A tyrosine on one of the target's strands lay at the center of the site, its ring met by side chains from two binder loops and its backbone paired with one of them. The target was a CRISPR-associated protein of the VVA1548 family from Pseudomonadota, possibly a single domain of it, and the binder was a nanobody.

Target sequence: MTLWLVTRHAGALEWLARRGLQGGRIVPHLDPAWIQAGDRVVGTLPVQLVAAVCARGARYEHLSVMLPAELRGRELSADTLERHGARLEPYYAERIAAVRR

Starting nanobody: QVQLVESGGGLVQAGGSLRLSCAVSGRTVSTPHMGWFRQAPGKEREFVAGIIRRSGVTYVADSAKGRFTISRDNAKNSVYLQMDSLKPEDTALYYCAAGARVIIGPVGSPEFYEYWGQGTQVTVSS

Modelled complex:
């Protein structure tokens, strides 16, 4: 199925390529309507999009990194990401059923 | 309350196969995700495989990829771990785990799972 790399940051894309994740569809924002069962989604999605990806039968992998506060929000090189322990971490999220109104 | 009972462990020679089963008992809240962990003596418990029961989406640790398959039978309220091409390094106590209230988290983390079985021993001889 399709590999989705959800980022526009060159450092993240380079870091992913070092891990053998090259090719696929590179997008700055994910529309959940694109996702089919068996797809693989990699990024730093907000929780509601992670839940939407999982609900469509796809795997989500989070680009996890422990950054000191002064580095948060900056575009970081692949080397900086690696030095701060960047890893791909499979995450699951589920939307709580809408029984509350 | 949820109870998990593992079965299917045993002694097997290297290159052999085993199939572990985990039966979920109790008339309680559903367990939408389940997994298998293992622990060898002197080591930390490690994730082996997991499954989202509704969608059938599976996750397999790199050490088991291509050799182990997790599956489900929702009618029997059970999950299975098919272990092929077994190696001595696979020797461990294998635990079934289930989540019910935790609906977000890393699939490979023990904190994603609230209920745990007693474990079934798998021993792989060379």
């Amino acid at each position: 199925m399709t590999l989705w790399l959800v980022t526009r940051h060159a450092g993240a894309l380079e870091w992913l390529a070092r891990r053998g994740l090259q090719g696929g569809r590179i997008v700055p924002h994910l529309d959940p309507a694109w996702i089919q069962a068996g797809d693989r989604v990699v990024g730093t999605l907000p929780v509601q999009l992670v839940a939407a990806v999982c609900a469509r039968g796809a795997r989500y992998e989070h680009l996890s990194v422990m950054l000191p506060a002064e580095l948060r929000g900056r575009e970081l090189s692949a080397d900086t990401l690696e030095r701060h322990g960047a890893r791909l971490e499979p995450y699951y999220a589920e939307r709580i059923a809408a029984v509350r109104r | 309350q949820v109870q998990l009972v593992e079965s299917g462990g045993g002694l097997v020679q290297a290159g052999g196969s085993l199939r572990l089963s985990c039966a979920v008992s109790g008339r309680t809240v559903s367990t939408p995700h389940m997994g298998w962990f293992r622990q060898a003596p002197g080591k930390e418990r490690e994730f082996v495989a997991g499954i989202i029961r509704r969608s059938g989406v599976t996750y397999v640790a790199d050490s088991a990829k291509g050799r182990f398959t997790i599956s489900r039978d929702n009618a029997k309220n059970s999950v299975y771990l098919q272990m092929d091409s077994l190696k001595p390094e696979d020797t461990a106590l294998y635990y079934c785990a289930a989540g019910a209230r935790v609906i977000i988290g890393p699939v490979g983390s023990p904190e994603f799972y609230e209920y745990w079985g007693q474990g079934t021993q798998v021993t792989v001889s060379s």

That tyrosine was Y92, with residues numbered sequentially along each chain rather than by an antibody convention. The nanobody's CDR3 ran alongside it, with I103, G105 and V107 making backbone hydrogen bonds to target E94, Y92 and P90, respectively. CDR2 covered target G57 and R59. All structures and shifts in binding came from computation, and none was measured.

## Variant 1: V107A, F112Y

Two CDR3 swaps, V107A and F112Y, ranked lower than the starting design, which served as the current lead. V107 had rested against target Y91 and Y92, and F112 against Y92. The variant could not be placed reliably, but a shorter side chain and an added hydroxyl may have loosened the nonpolar cover over these rings.

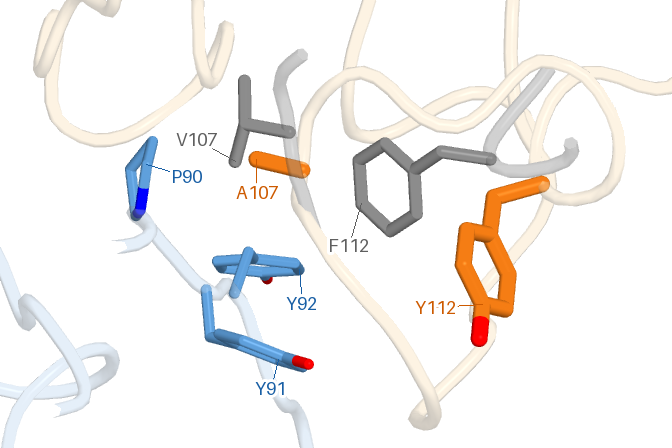
V107A and F112Y near target P90, Y91 and Y92, with old side chains gray, new ones orange and target residues blue. Dashes in these pictures mark polar contacts in a single prediction; the text counts only contacts that most of the models share.

## Variant 2: V57F

V57F, in CDR2, was computed to be unfavorable. The valine had sat against target G57, where the surface is essentially backbone. No dependable structure emerged for the phenylalanine, whose ring was perhaps too bulky for so close an approach.

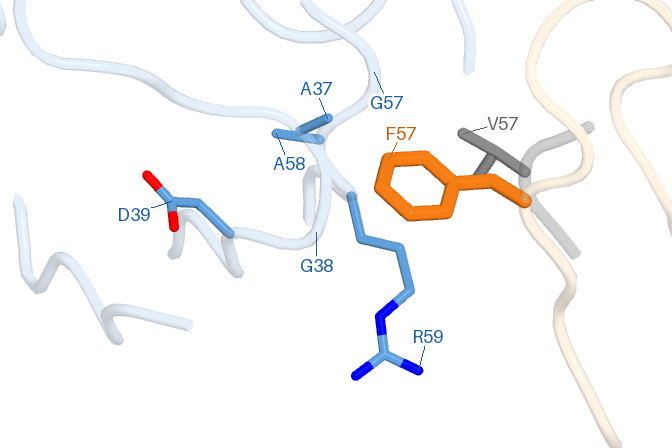
V57F with target G57, A58, R59 and the stretch from A37 to D39.

## Variant 3: I104K, F112Y

The predicted effect of I104K with F112Y was negative. In CDR3, I104 had contacted target V47 and A93, a nonpolar patch likely to be a poor home for lysine's charge. The new arrangement was uncertain, and the hydroxyl added near target Y92 could also have contributed.

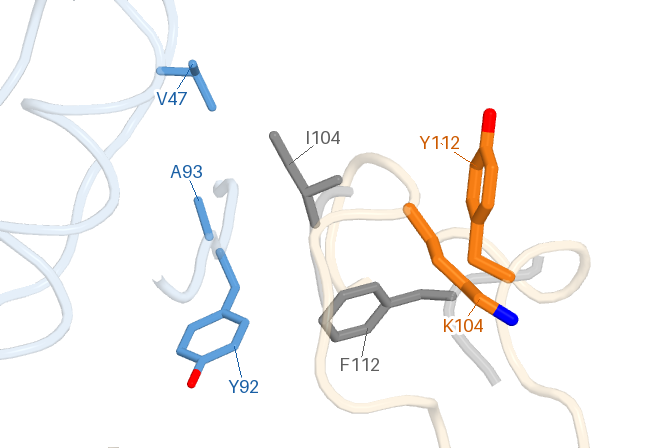
I104K and F112Y laid onto the earlier design's pose, beside target V47, Y92 and A93.

## Variant 4: I103V, F112V

Placing valines in CDR3 through I103V and F112V was expected to hurt. I103 had leaned on target E94 and I96, and F112 on Y92. Both swaps kept the nonpolar character but removed bulk, so lost reach was a plausible cause, though no trustworthy model confirmed it.

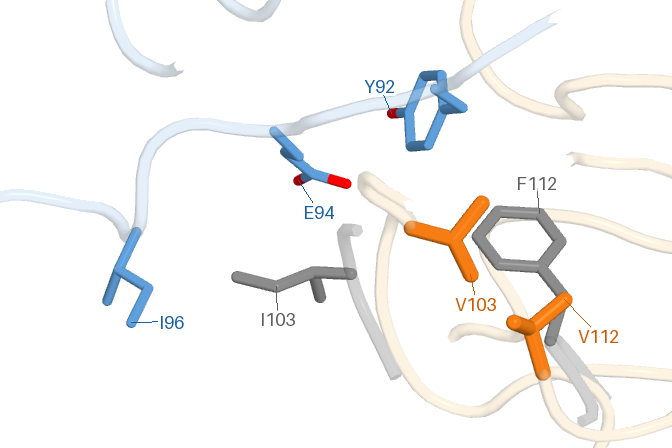
I103V and F112V superimposed on the earlier pose, with target Y92, E94 and I96.

## Variant 5: Y59K

The CDR2 swap Y59K ranked below the current lead. The binder's tyrosine had lain against target R59 and P90. Lysine's contacts could not be established, but it presumably gave up a flat packing surface while bringing a positive charge toward the arginine.

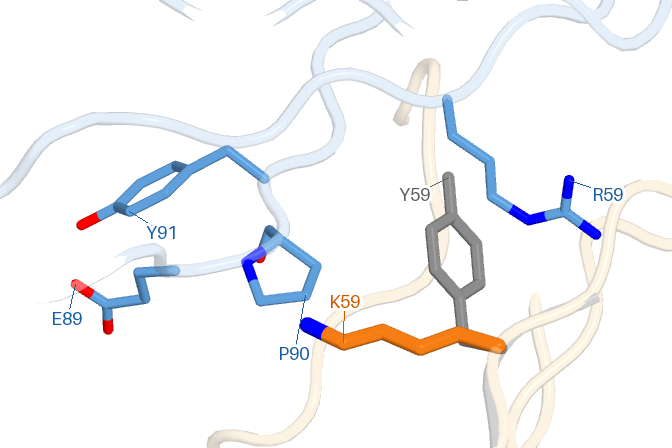
Y59K overlaid on the earlier pose, near target R59, E89, P90 and Y91.

## Variant 6: V57Y

V57Y had a negative predicted effect. As with phenylalanine, replacing the compact valine that touched target G57 left no convincing complex. The hydroxyl did not rescue the ring, which suggested that size was the shared difficulty.

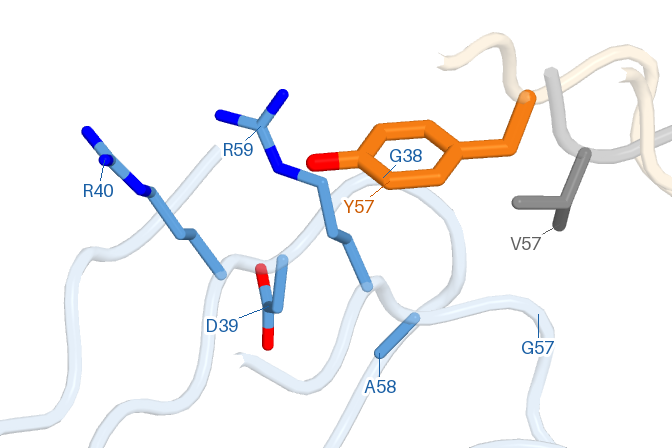
V57Y among target G38, D39, R40, G57, A58 and R59.

## Variant 7: G105Q

G105Q, within CDR3, was computed to be unfavorable. The glycine had hydrogen-bonded to target Y92, backbone to backbone. Glutamine can make the same bond in principle, so its side chain may have crowded the pairing or altered the loop's shape. Its position remained unresolved.

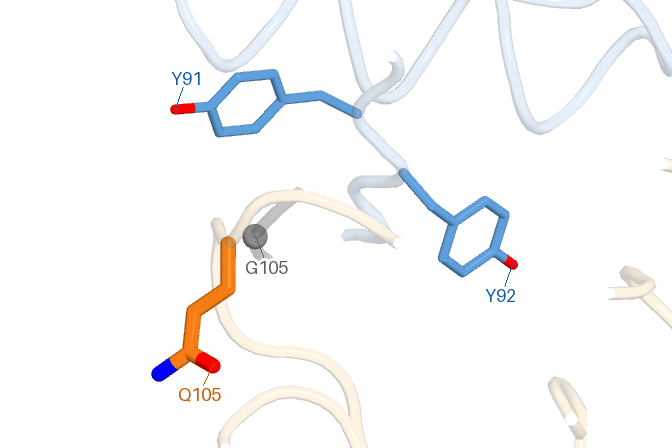
G105Q next to target Y91 and Y92.

## Variant 8: F112H

On its own, F112H ranked lower. The CDR3 phenylalanine had pressed against target Y92, and the histidine variant had no reliable placement. This single swap suggested that a smaller, more polar ring was a poor substitute beside the tyrosine.

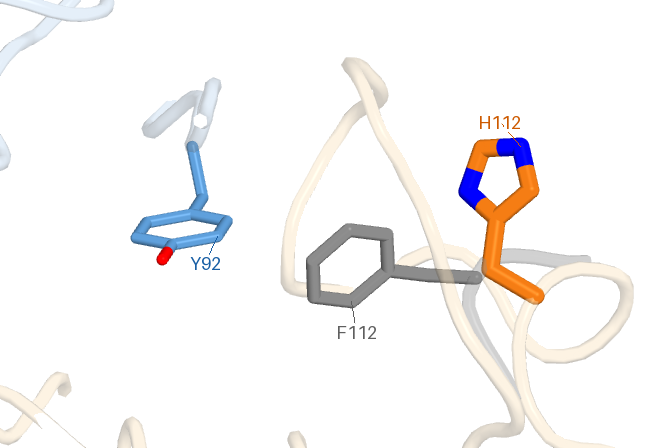
F112H beside target Y92.

## Variant 9: P32N, G105I

Combining P32N in CDR1 with G105I in CDR3 was expected to hurt. P32 had only grazed target E94, whereas G105 had paired with Y92. A branched side chain could have disturbed that pairing, but the structure was uncertain and losing the rigid proline might also have mattered.

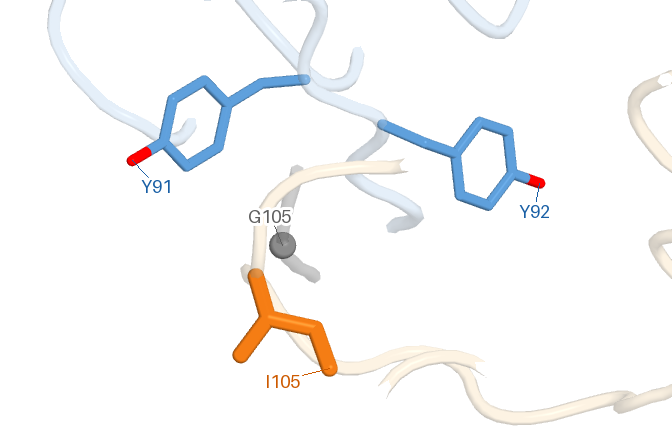
G105I with target Y91 and Y92.

## Variant 10: I104Y, F112W

I104Y and F112W together came out as unfavorable in the calculation. Both enlarged CDR3 residues that already touched the target, I104 at V47 and A93, and F112 at Y92. With no credible new geometry, overfilling these spaces remained only a possible explanation.

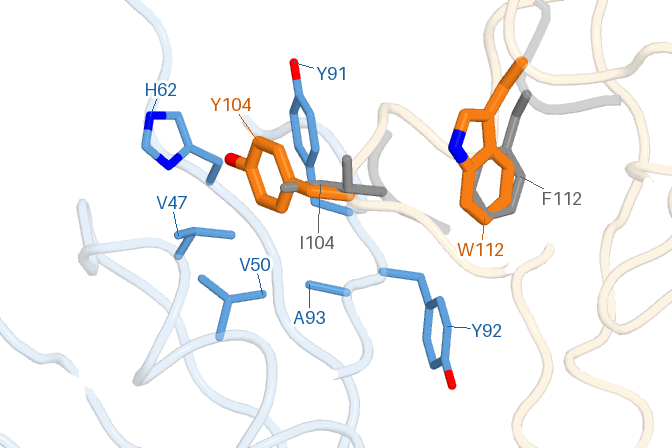
I104Y and F112W amid target V47, V50, H62, Y91, Y92 and A93.

## Variant 11: V107K, F112P

For V107K with F112P, the predicted effect was negative. Both original residues had flanked target Y92, and their replacements could not be located with confidence. Lysine brought charge to an aromatic surface, while proline removed an aromatic ring and constrained the loop, so either could have been responsible.

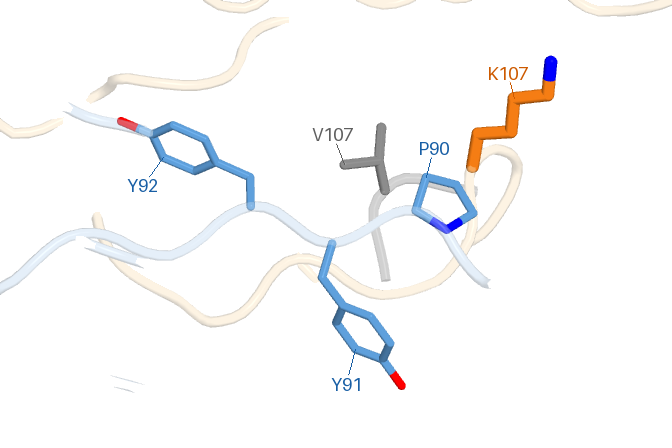
V107K near target P90, Y91 and Y92.

## Variant 12: S55A, G108T

S55A in CDR2 and G108T in CDR3 ranked higher, and both entered the current lead. Neither position had held a steady target contact before. Now A55 brushed target G57, and T108 rested on P90. Elsewhere, binder H33 gained contact with target Y92, while I103 lost its packing against E94. Threonine's methyl group would suit proline's nonpolar ring and may have extended the interface, although the two swaps were not tested apart.

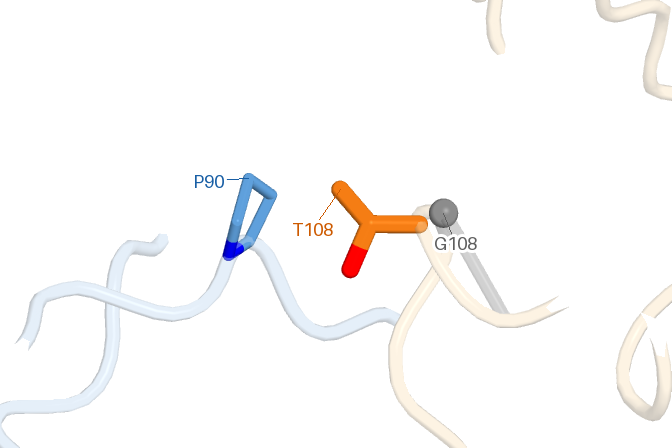
G108T beside target P90.

## Variant 13: R53G, G105L

R53G with G105L ranked lower than the updated lead. In CDR2, R53 had formed a salt bridge with target E94, which glycine cannot supply. Leucine added bulk where G105 had paired with target Y92. No firm structure separated these effects, but the result fitted a preference for glycine at binder position 105.

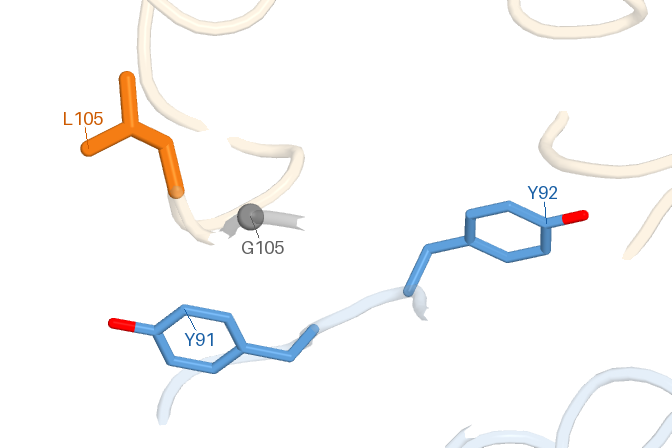
G105L alongside target Y91 and Y92.

## Variant 14: Y59H, P106I

Y59H in CDR2 and P106I in CDR3 were computed to be strongly favorable, and both were carried forward. Binder Y59 had contacted target R59 and P90 and hydrogen-bonded to the backbone of Y60, whereas histidine kept only the R59 contact. P106 had touched target Y91 in the current lead, and isoleucine reached both Y91 and E89. Binder I104 lost its contact with target V47.

Isoleucine favors extended backbones and offers more nonpolar surface than proline, which may have suited a loop lying along a strand. The gain could not be assigned to either swap alone.

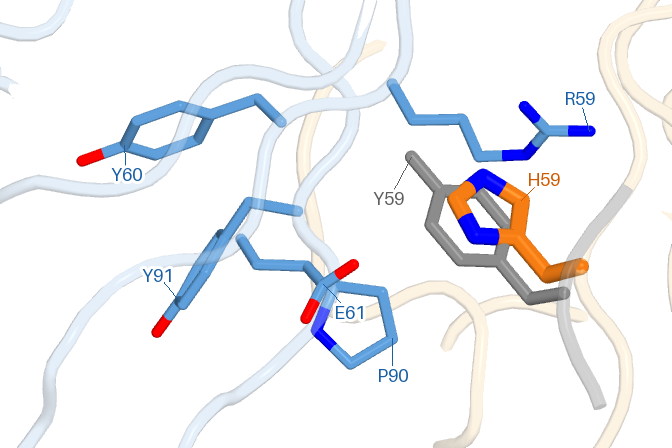
Y59H with target R59, Y60, E61, P90 and Y91.

## Variant 15: T31D

T31D, in CDR1, was expected to help and joined the current lead. Neither threonine nor aspartate made a lasting contact with the target. However, binder R54 gained a salt bridge to target E94, and binder V57 gained contact with A58. The new charge may have influenced how neighboring CDR2 settled, but the contacts offered no direct explanation.

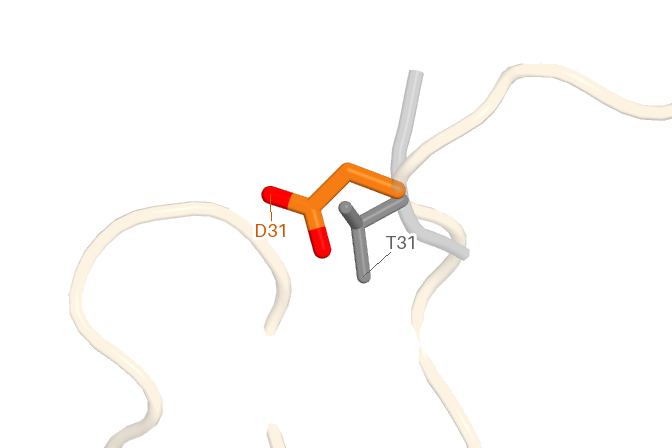
T31D, with no target residue close enough to be drawn.

## Variant 16: I104V, I106P

I104V and the reversion I106P, both in CDR3, ranked far lower and were not kept. V104 retained the contact with target A93 and added V47, while P106 touched E89 and Y91 just as isoleucine had. Binder H59 and V107 gained packing against target P90, and I103 lost the packing on E94 that it had since recovered.

These contacts did not account for so large a drop. The result was consistent with isoleucine suiting position 106 better than proline, though shortening I104 could also have been costly.

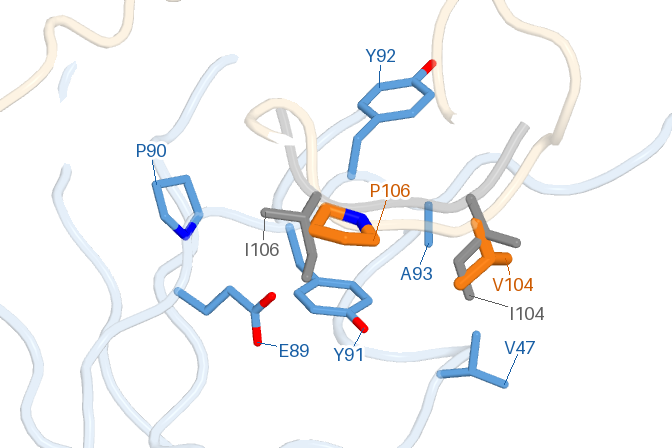
I104V and I106P with target V47 and the strand from E89 to A93.

## The resulting design

The best design was variant 15, which carried T31D, S55A, Y59H, P106I and G108T. It ranked far higher than the start, and its interface was predicted with confidence.

Final nanobody: QVQLVESGGGLVQAGGSLRLSCAVSGRTVSDPHMGWFRQAPGKEREFVAGIIRRAGVTHVADSAKGRFTISRDNAKNSVYLQMDSLKPEDTALYYCAAGARVIIGIVTSPEFYEYWGQGTQVTVSS

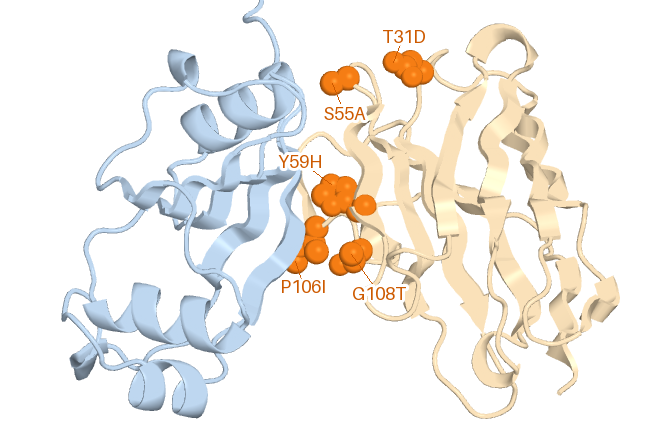
The whole final complex, with the target pale blue, the binder pale orange and side chains that differ from the start as orange spheres.

## What the target wanted

The predictions favored a CDR3 paired with target E94, Y92 and P90 through the backbones of I103, G105 and V107. Branched, largely nonpolar side chains lined this stretch, with I103 on target E94 and I96, I104 on A93, I106 on E89 and Y91, and T108 on P90. Binder F112 supplied a nonpolar ring against target Y92, joined by H33 and I52.

In CDR2, the favored arrangement had compact V57 over target G57 to R59, a backbone hydrogen bond from T58 to target R59, and the H59 ring against that same arginine. Binder R53 and R54 offered positive charges to target E94, and aspartate was preferred to threonine at binder position 31, just outside the interface.

Single swaps argued against large rings at binder position 57, lysine at 59, glutamine at 105 and histidine at 112. With less certainty, paired swaps also disfavored other bulky residues at 105, lysine at 104 or 107, proline at 106, loss of R53, and resizing the nonpolar side chains at 103, 104, 107 and 112.